Engineer: The target is a DUF433 domain-containing protein from Jiangella: MCVCHPWHTEGVNGFDRITIEPGKMGGQPCIRGHRLTVEHLLRLIGAGWSLEQVQEEFPFIEAADLQQAIAYASFSVREFHLPVKQSA

The starting antibody Fv, with its heavy chain (HC) and light chain (LC) each numbered sequentially: VH: EVKLVESGGGLVKPGGSLKLSCAASGFKVRFYDESWVRQTPEKRLEWVVSIASFGSAFYLDSVKGRFTVSRDNARNILYLQMTSLRSEDTAMYFCARRAMYPGKNPEESDVWGAGTSVTVSS VL: DVLMTQTPLSLPVSLGDQASISCRSSQTLVTYEGDSDLDWFLQKPGQSPKLLIYKASNRFSGVPDRFSGSGSGTDFTLKISRVEAEDLGVYYCFQDYTDLFTFGGGTKLEIK

The predicted pose of the binder on its target:
């Protein structure tokens, strides 16, 4: 039996700006079918890029894309906890 | 000014190895997808490898297992380690940062180096 | 792998002529939002390739309006309305729809 998940977002109500497609960035979550992953977008923000700076390099990006990318990542944090240094 | 400069090409015998370097200036390589593209003597263009900003690389099938792309973020250099070289790998190798969509600075949206020549010959 | 077939391989023209170059992909290049992941590049002698057209029909910044791209899905055309000497070189179509990017075989635009 073949179990196929062509557009999967982990059982949460759909993120209509997040796409998962075979053969695009190795199946990683991307923004609206563009070759910009959610990870890439969020790492730019985490490195101090403003939305305007992101849009200069990726003109298709809208504020709502970033909002959904953050929401998608926030949902993922509920499922996975990476080790971090605890406060002393 | 966004600029890419390749080096490390040369003449090598079949089965040999070379490591190409792509020195980037005007931007940080860690934040951008970058690629190696080659042009054969017959003028065919082949996209050899692309490396995503944060880890994944997608290789041309004929070079998988023989070529490895990597970044040195501290030195701002993209590398292409080539091993088990074949005569078919003879080409001009370009480093490129390709625009999927042009940004507001078009000179920075489609940036290629001038290339470095690799010849694989007995 | 997506095969990109360009025709013709060589296109001799006189200056001022219209030129038309075809590209066919072995599968659809239509994206999630309905545009096509097809670009056109020009490579002049001794230079690296330069982007002309992206997403089938959009001129890259600084590209003269005598260049136009059309088509969708699998069949694409680049037209040059009045060929100038600076337009001579090799034209390549290109797809980045899949993770294994591929070029067409090239079309050499040259003087008769």
């Amino acid at each position: 039996m073949c179990v196929c998940h062509p557009w999967h977002t982990e059982g949460v109500n759909g993120f209509d700006r997040i796409t998962i497609e075979p053969g695009k960035m190795g199946g990683q979550p991307c923004i609206r079918g563009h070759r910009l992953t959610v990870e890439h977008l969020l790492r730019l923000i985490g490195a101090g890029w403003s939305l305007e700076q992101v849009q200069e390099e990726f003109p298709f990006i809208e504020a709502a894309d970033l909002q959904q990318a953050i929401a998608y990542a926030s949902f993922s944090v509920r499922e996975f906890h990476l080790p971090v240094k605890q406060s002393a | 000014e966004v600029k890419l400069v390749e080096s490390g090409g040369g003449l090598v015998k079949p089965g040999g190895s070379l490591k190409l370097s792509c020195a980037a200036s005007g931007f940080k390589v860690r934040f951008y997808d970058e690629s190696w593209v080659r042009q054969t003597p017959e003028k065919r263009l082949e996209w050899v490898v692309s490396i995503a900003s944060f880890g994944s690389a997608f290789y041309l099938d004929s070079v998988k297992g023989r070529f490895t792309v990597s970044r040195d973020n501290a030195r701002n250099i993209l590398y292409l380690q080539m091993t088990s070289l074949r005569s078919e790998d003879t080409a001009m190798y370009f480093c490129a940062r390709r625009a999927m969509y042009p940004g507001k600075n078009p000179e920075e949206s489609d940036v290629w180096g001038a290339g470095t020549s690799v010849t694989v010959s007995s | 792998d997506v095969l990109m077939t360009q025709t013709p391989l060589s296109l001799p023209v006189s200056l001022g002529d219209q030129a038309s170059i075809s590209c066919r992909s072995s599968q659809t290049l239509v994206t999630y939002e309905g545009d096509s992941d097809l670009d056109w590049f020009l490579q002049k002698p001794g230079q690296s390739p330069k982007l002309l057209i992206y997403k089938a029909s959009n001129r890259f910044s600084g590209v003269p309006d005598r260049f136009s791209g059309s088509g969708s899905g699998t069949d694409f055309t680049l037209k040059i309305s009045r060929v100038e000497a600076e337009d001579l070189g090799v034209y390549y179509c290109f797809q980045d729809y899949t993770d294994l990017f591929t070029f067409g075989g090239g079309t050499k635009l040259e003087i008769k």

Analyst: Every structure and outcome here is a computed prediction, with no lab measurement behind it.

Engineer: The first step pairs HC F58Y with LC D99L. HC F58 rests on the target's M25 and G26. LC D99 hydrogen-bonds to the backbone of the target's G23–G26 loop and forms a salt bridge with its R35.

Analyst: Predicted binding is sharply reduced, and no reliable pose emerges. Leucine cannot supply aspartate's charge or side-chain hydrogen bonds, a plausible cause, though the tyrosine may contribute. The starting design stays the incumbent.

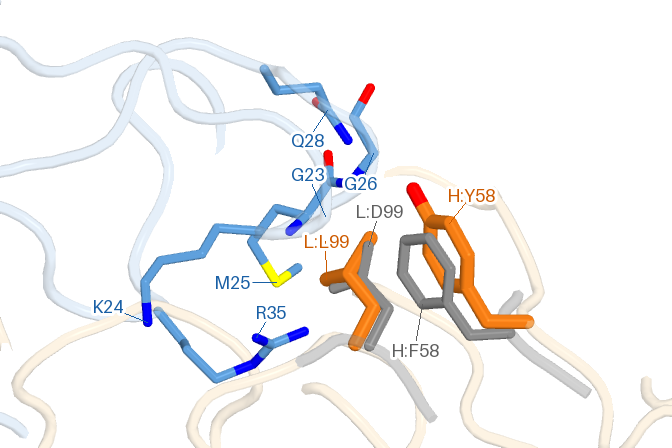
LC D99L and HC F58Y overlaid on the earlier pose near the target's G23–G26 and R35, with old side chains gray, new ones orange and target residues blue. Only one of the repeated predictions is pictured each time, with dashes for its possible hydrogen bonds; the description keeps to bonds found in a majority of the models.

Engineer: What about HC F31W with HC F54V? HC F31 touches the target's H40, L44, A47 and W49, and HC F54 its H40 and R43.

Analyst: Predicted binding is about unchanged, so neither is kept. The tryptophan holds the old contacts and adds the target's R43, while the valine meets its E39. Position 54 may not need a ring, unless the edits offset each other.

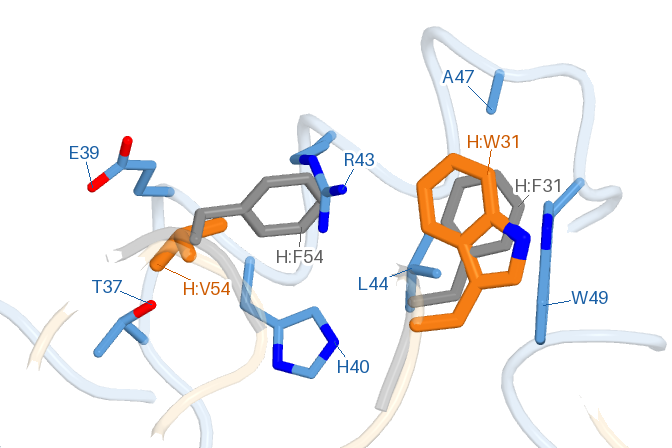
HC F31W and F54V near the target's E39, H40, R43, L44 and W49.

Engineer: And HC V29S? The valine has no consistent contact with the target.

Analyst: This time predicted binding is improved, giving a new incumbent. The serine hydrogen-bonds to the target's E57, and HC F31 shifts onto the target's E57 and F58, giving up its H40 hydrogen bond and A47 contact. A hydroxyl suits a carboxylate, but the resettled loop may matter as much.

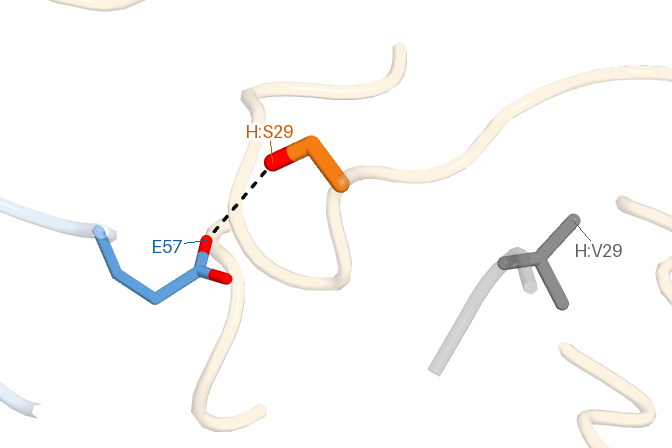
HC V29S beside the target's E57, with the old binder overlaid on the new pose.

Engineer: Next come HC F54D and HC M100P. HC F54 now lies against the target's H40 and L44, and HC M100 against its R35 and F58.

Analyst: Predicted binding is improved, and both join the incumbent. The aspartate touches the target's H40 but sits near the like-charged E39. The proline keeps only the target's F58, and HC R30 gains a backbone hydrogen bond to its E57. Proline might stiffen the loop, but the contacts don't clearly explain the gain or single out either edit.

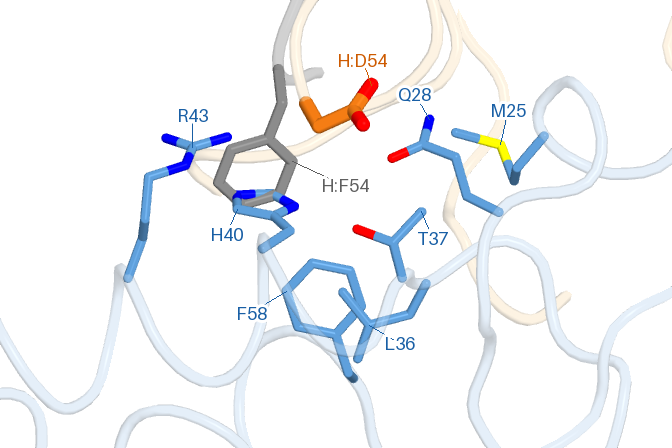
HC F54D near the target's T37, H40 and R43.

Engineer: How about HC D33K with HC S53P? HC D33 forms a salt bridge with the target's R35, and HC S53 touches the target's F58.

Analyst: The result is greatly reduced predicted binding, without a dependable pose, so both are dropped. Lysine could repel that arginine, and proline could distort its own loop. Either might be responsible.

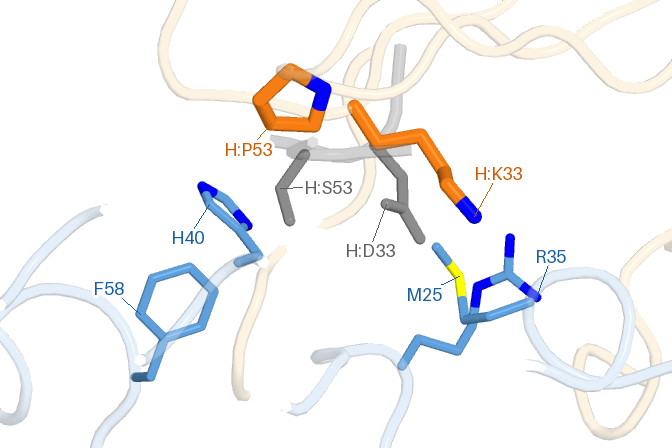
HC S53P and D33K overlaid on the earlier pose near the target's R35, H40 and F58.

Engineer: Then LC Y32F and LC F101Y. LC Y32 contacts the target's E10, G11, T19 and R32 and hydrogen-bonds to its D16 backbone. LC F101 leans on the target's R35.

Analyst: Predicted binding is essentially unchanged, and the incumbent stands. The new phenylalanine retains only the target's T19 and R32, while the new tyrosine just grazes its R35. The bond to D16 seems dispensable.

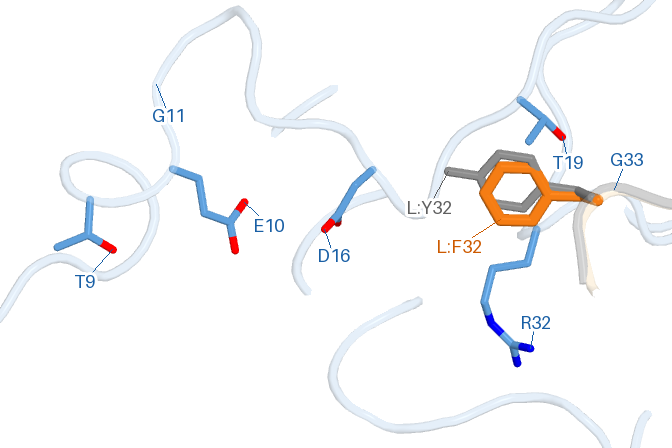
LC Y32F near the target's D16, T19 and R32.

Engineer: What does LC Y97K do? The tyrosine lies against the target's K24.

Analyst: It leaves predicted binding about unchanged and isn't kept. The lysine only brushes the target's E21 and K24, suggesting that the ring contributes little.

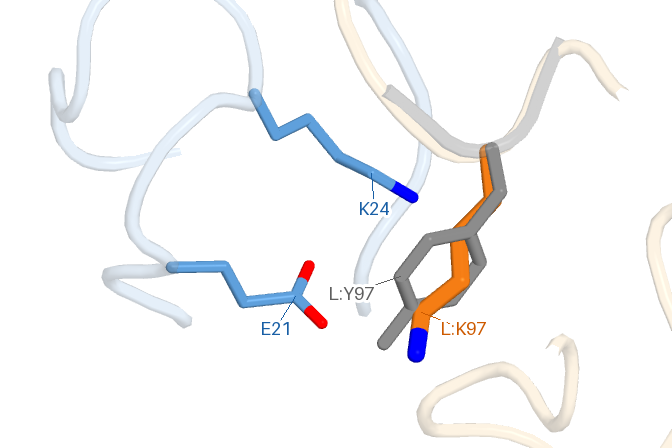
LC Y97K beside the target's E21 and K24.

Engineer: And LC D99S, at the aspartate that engages the target's G23–G26 loop and R35?

Analyst: Predicted binding is reduced, so the aspartate stays. Serine preserves backbone contacts with the target's G23 and M25, but loses the G26 hydrogen bond, the packing and the R35 salt bridge. A hydroxyl apparently does only part of the carboxylate's job.

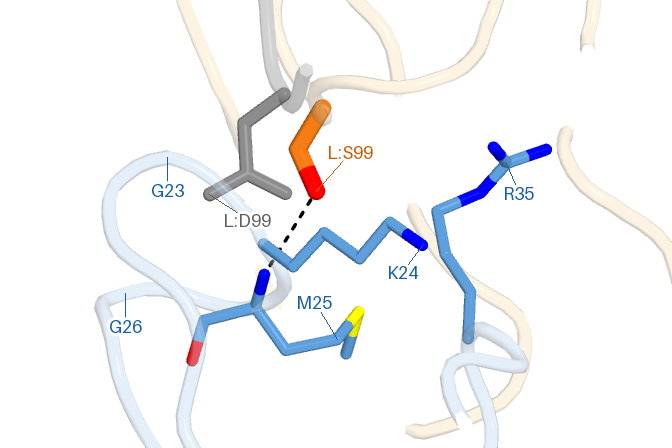
LC D99S with the target's G23–G26 and R35.

Engineer: Now HC S53V with LC Y97D. The serine touches the target's F58, and the tyrosine its K24.

Analyst: With this pair, predicted binding is reduced, and neither carries forward. The aspartate gains a salt bridge to the target's K24, but the valine meets the target's H40 and R43 instead of F58, and HC R30 loses the target's W49 and E57. That heavy-chain shift may outweigh the new charge pair, though neither edit is isolated.

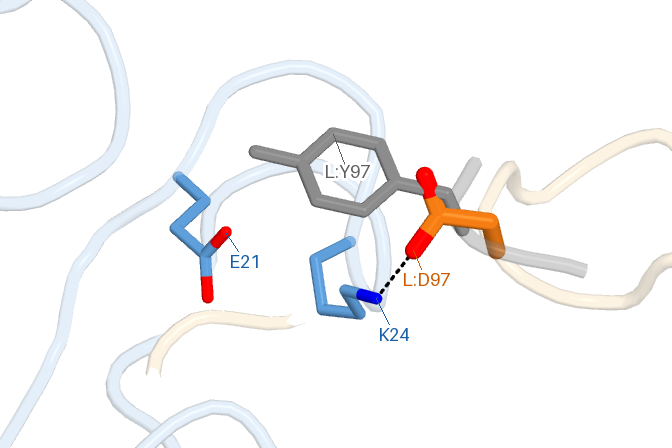
LC Y97D beside the target's E21 and K24.

Engineer: What of LC T31E with LC F101D? The threonine skims the target's K24, and the phenylalanine rests on its R35.

Analyst: Predicted binding is severely reduced, no trustworthy pose remains, and both are discarded. Acids near basic residues sound favorable, but LC 101 typically also packs against the heavy chain, where a charge could be costly. That is inference, and the glutamate may share the blame.

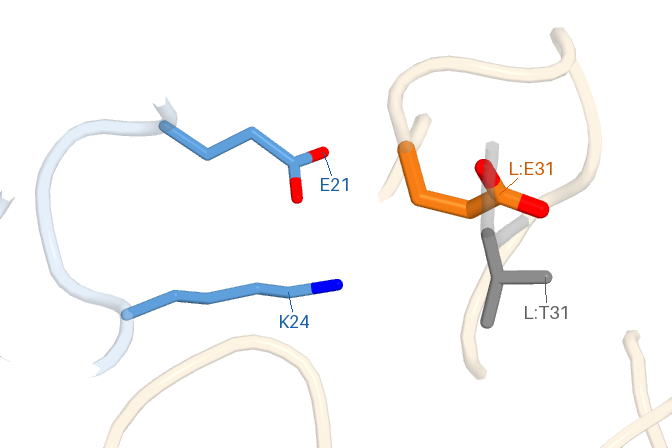
LC T31E near the target's E21 and K24.

Engineer: And LC E33D? The glutamate lies along the target's R32 and forms a salt bridge with it.

Analyst: Predicted binding is reduced, so the glutamate remains. Aspartate keeps the bridge and hydrogen-bonds to the target's H34, yet HC Y101 loses the target's H34 and F60, and HC R30 no longer packs against its E57. The shorter side chain may pull the binder slightly out of position.

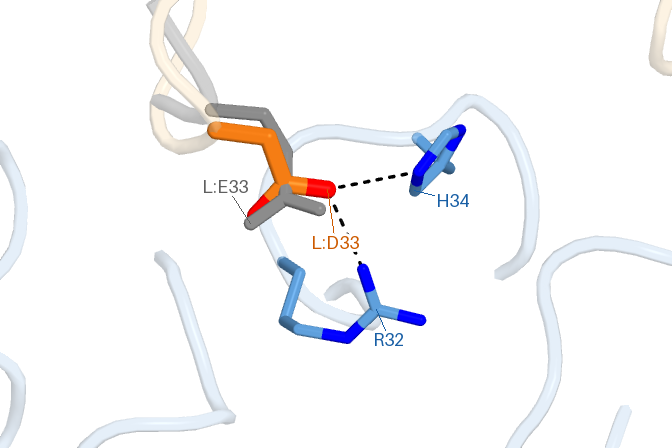
LC E33D with the target's R32 and H34.

Engineer: Next are HC S29H and HC P102I. The serine by now only grazes the target's E57, and the proline has no lasting target contact.

Analyst: Predicted binding is improved, making this the incumbent. Histidine sits against the target's E57, perhaps because it reaches farther while staying polar. The isoleucine makes no steady contact but could alter its loop, and HC Y101 loses the target's H34. The credit can't be divided.

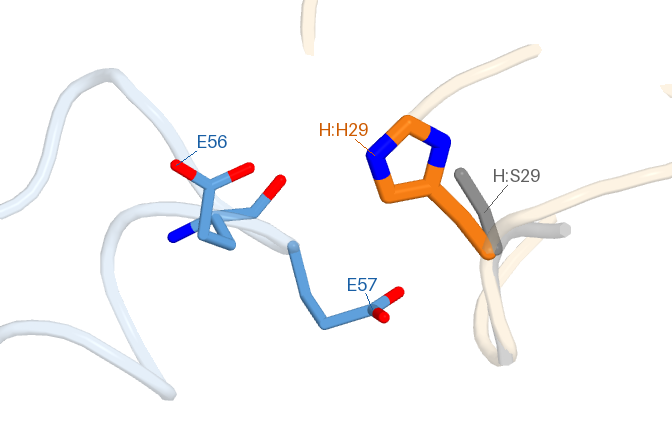
HC S29H near the target's E56 and E57.

Engineer: What about LC D99G? The aspartate still holds the target's G23–G26 loop and R35.

Analyst: Predicted binding is drastically reduced, with no credible pose, and the edit is rejected. Glycine removes every side-chain interaction and may loosen the loop. Together with the serine result, this points to the carboxylate as an anchor.

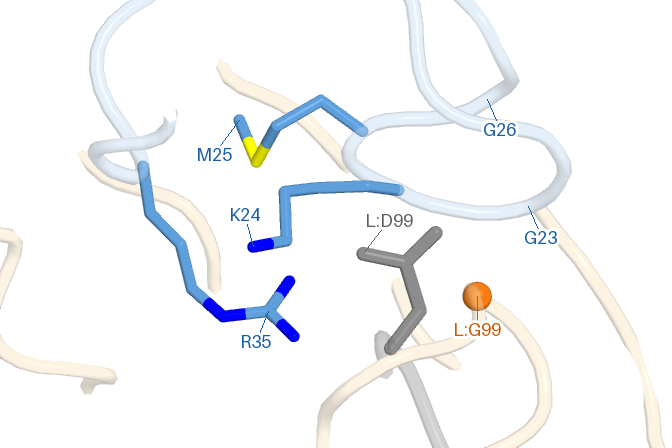
LC D99G with the target's G23–G26 and R35.

Engineer: Then HC D33L with LC Y97N, replacing a salt bridge to the target's R35 and a ring against its K24.

Analyst: Predicted binding comes out about unchanged, so the incumbent holds. Leucine hardly reaches the target's R35, but the backbones of LC D96, N97 and T98 hydrogen-bond to it. They may compensate, or this bridge may matter less than the one from LC D99.

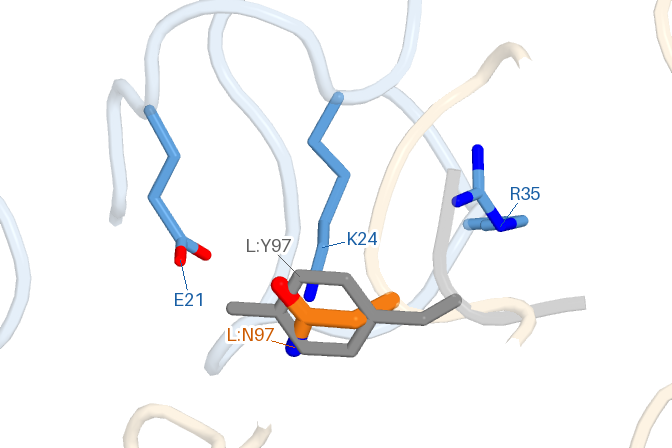
LC Y97N near the target's E21, K24 and R35.

Engineer: And HC R30Y with HC D33E? The arginine touches the target's W49 and bonds through its backbone to the target's E57. The aspartate pairs with the target's R35.

Analyst: Again predicted binding is effectively unchanged, and neither is adopted. Tyrosine keeps those contacts and also rests on E57, while glutamate keeps the salt bridge. Both probably just fill the same roles.

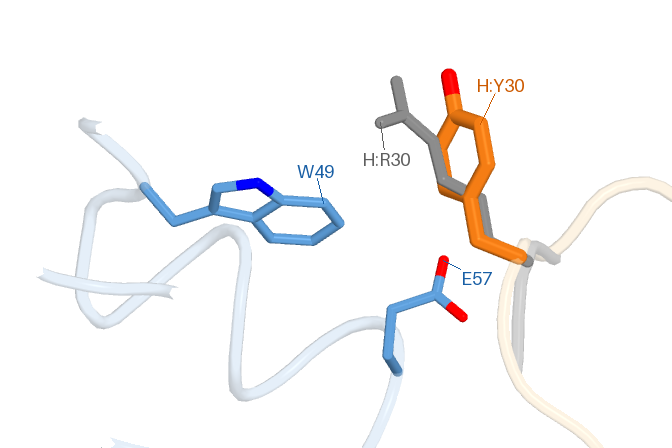
HC R30Y with the target's W49 and E57.

Engineer: Which design is best overall?

Analyst: The incumbent carrying HC V29H, F54D, M100P and P102I, with the LC unaltered. Its predicted binding is greatly improved over the start, and its modelled interface is confident: VH: EVKLVESGGGLVKPGGSLKLSCAASGFKHRFYDESWVRQTPEKRLEWVVSIASDGSAFYLDSVKGRFTVSRDNARNILYLQMTSLRSEDTAMYFCARRAPYIGKNPEESDVWGAGTSVTVSS VL: DVLMTQTPLSLPVSLGDQASISCRSSQTLVTYEGDSDLDWFLQKPGQSPKLLIYKASNRFSGVPDRFSGSGSGTDFTLKISRVEAEDLGVYYCFQDYTDLFTFGGGTKLEIK

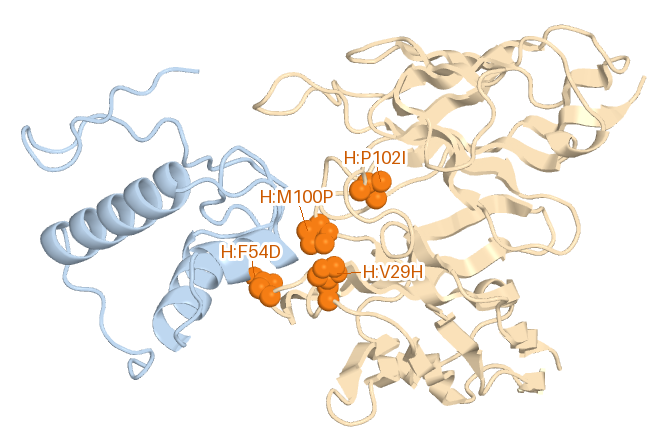
The final complex, with the target pale blue, the binder pale orange and side chains that differ from the start as orange spheres.

Engineer: So what does this target want from a binder?

Analyst: The predictions favor aspartate at LC 99, gripping the target's G23–G26 backbone and R35, and the longer acid, glutamate, at LC 33 for its R32. Aromatic rings at HC 31 and HC 101 cover the target's hydrophobic surfaces, around L44, W49 and F58 and around P59 and F60 respectively. A polar residue at HC 29 suits the target's E57. Aspartate at HC 54 and proline at HC 100 are favored as a pair, and isoleucine at HC 102 only alongside histidine at HC 29.

There appears to be latitude at LC 97 and HC 30, and HC 33 tolerates either acid or leucine in the combinations tried. The predictions argue against removing the LC 99 carboxylate or shortening LC 33. With less certainty, since these came in pairs, they discourage lysine at HC 33, proline or valine at HC 53, and acids at LC 31 and LC 101. An added salt bridge alone is no assurance of better predicted binding.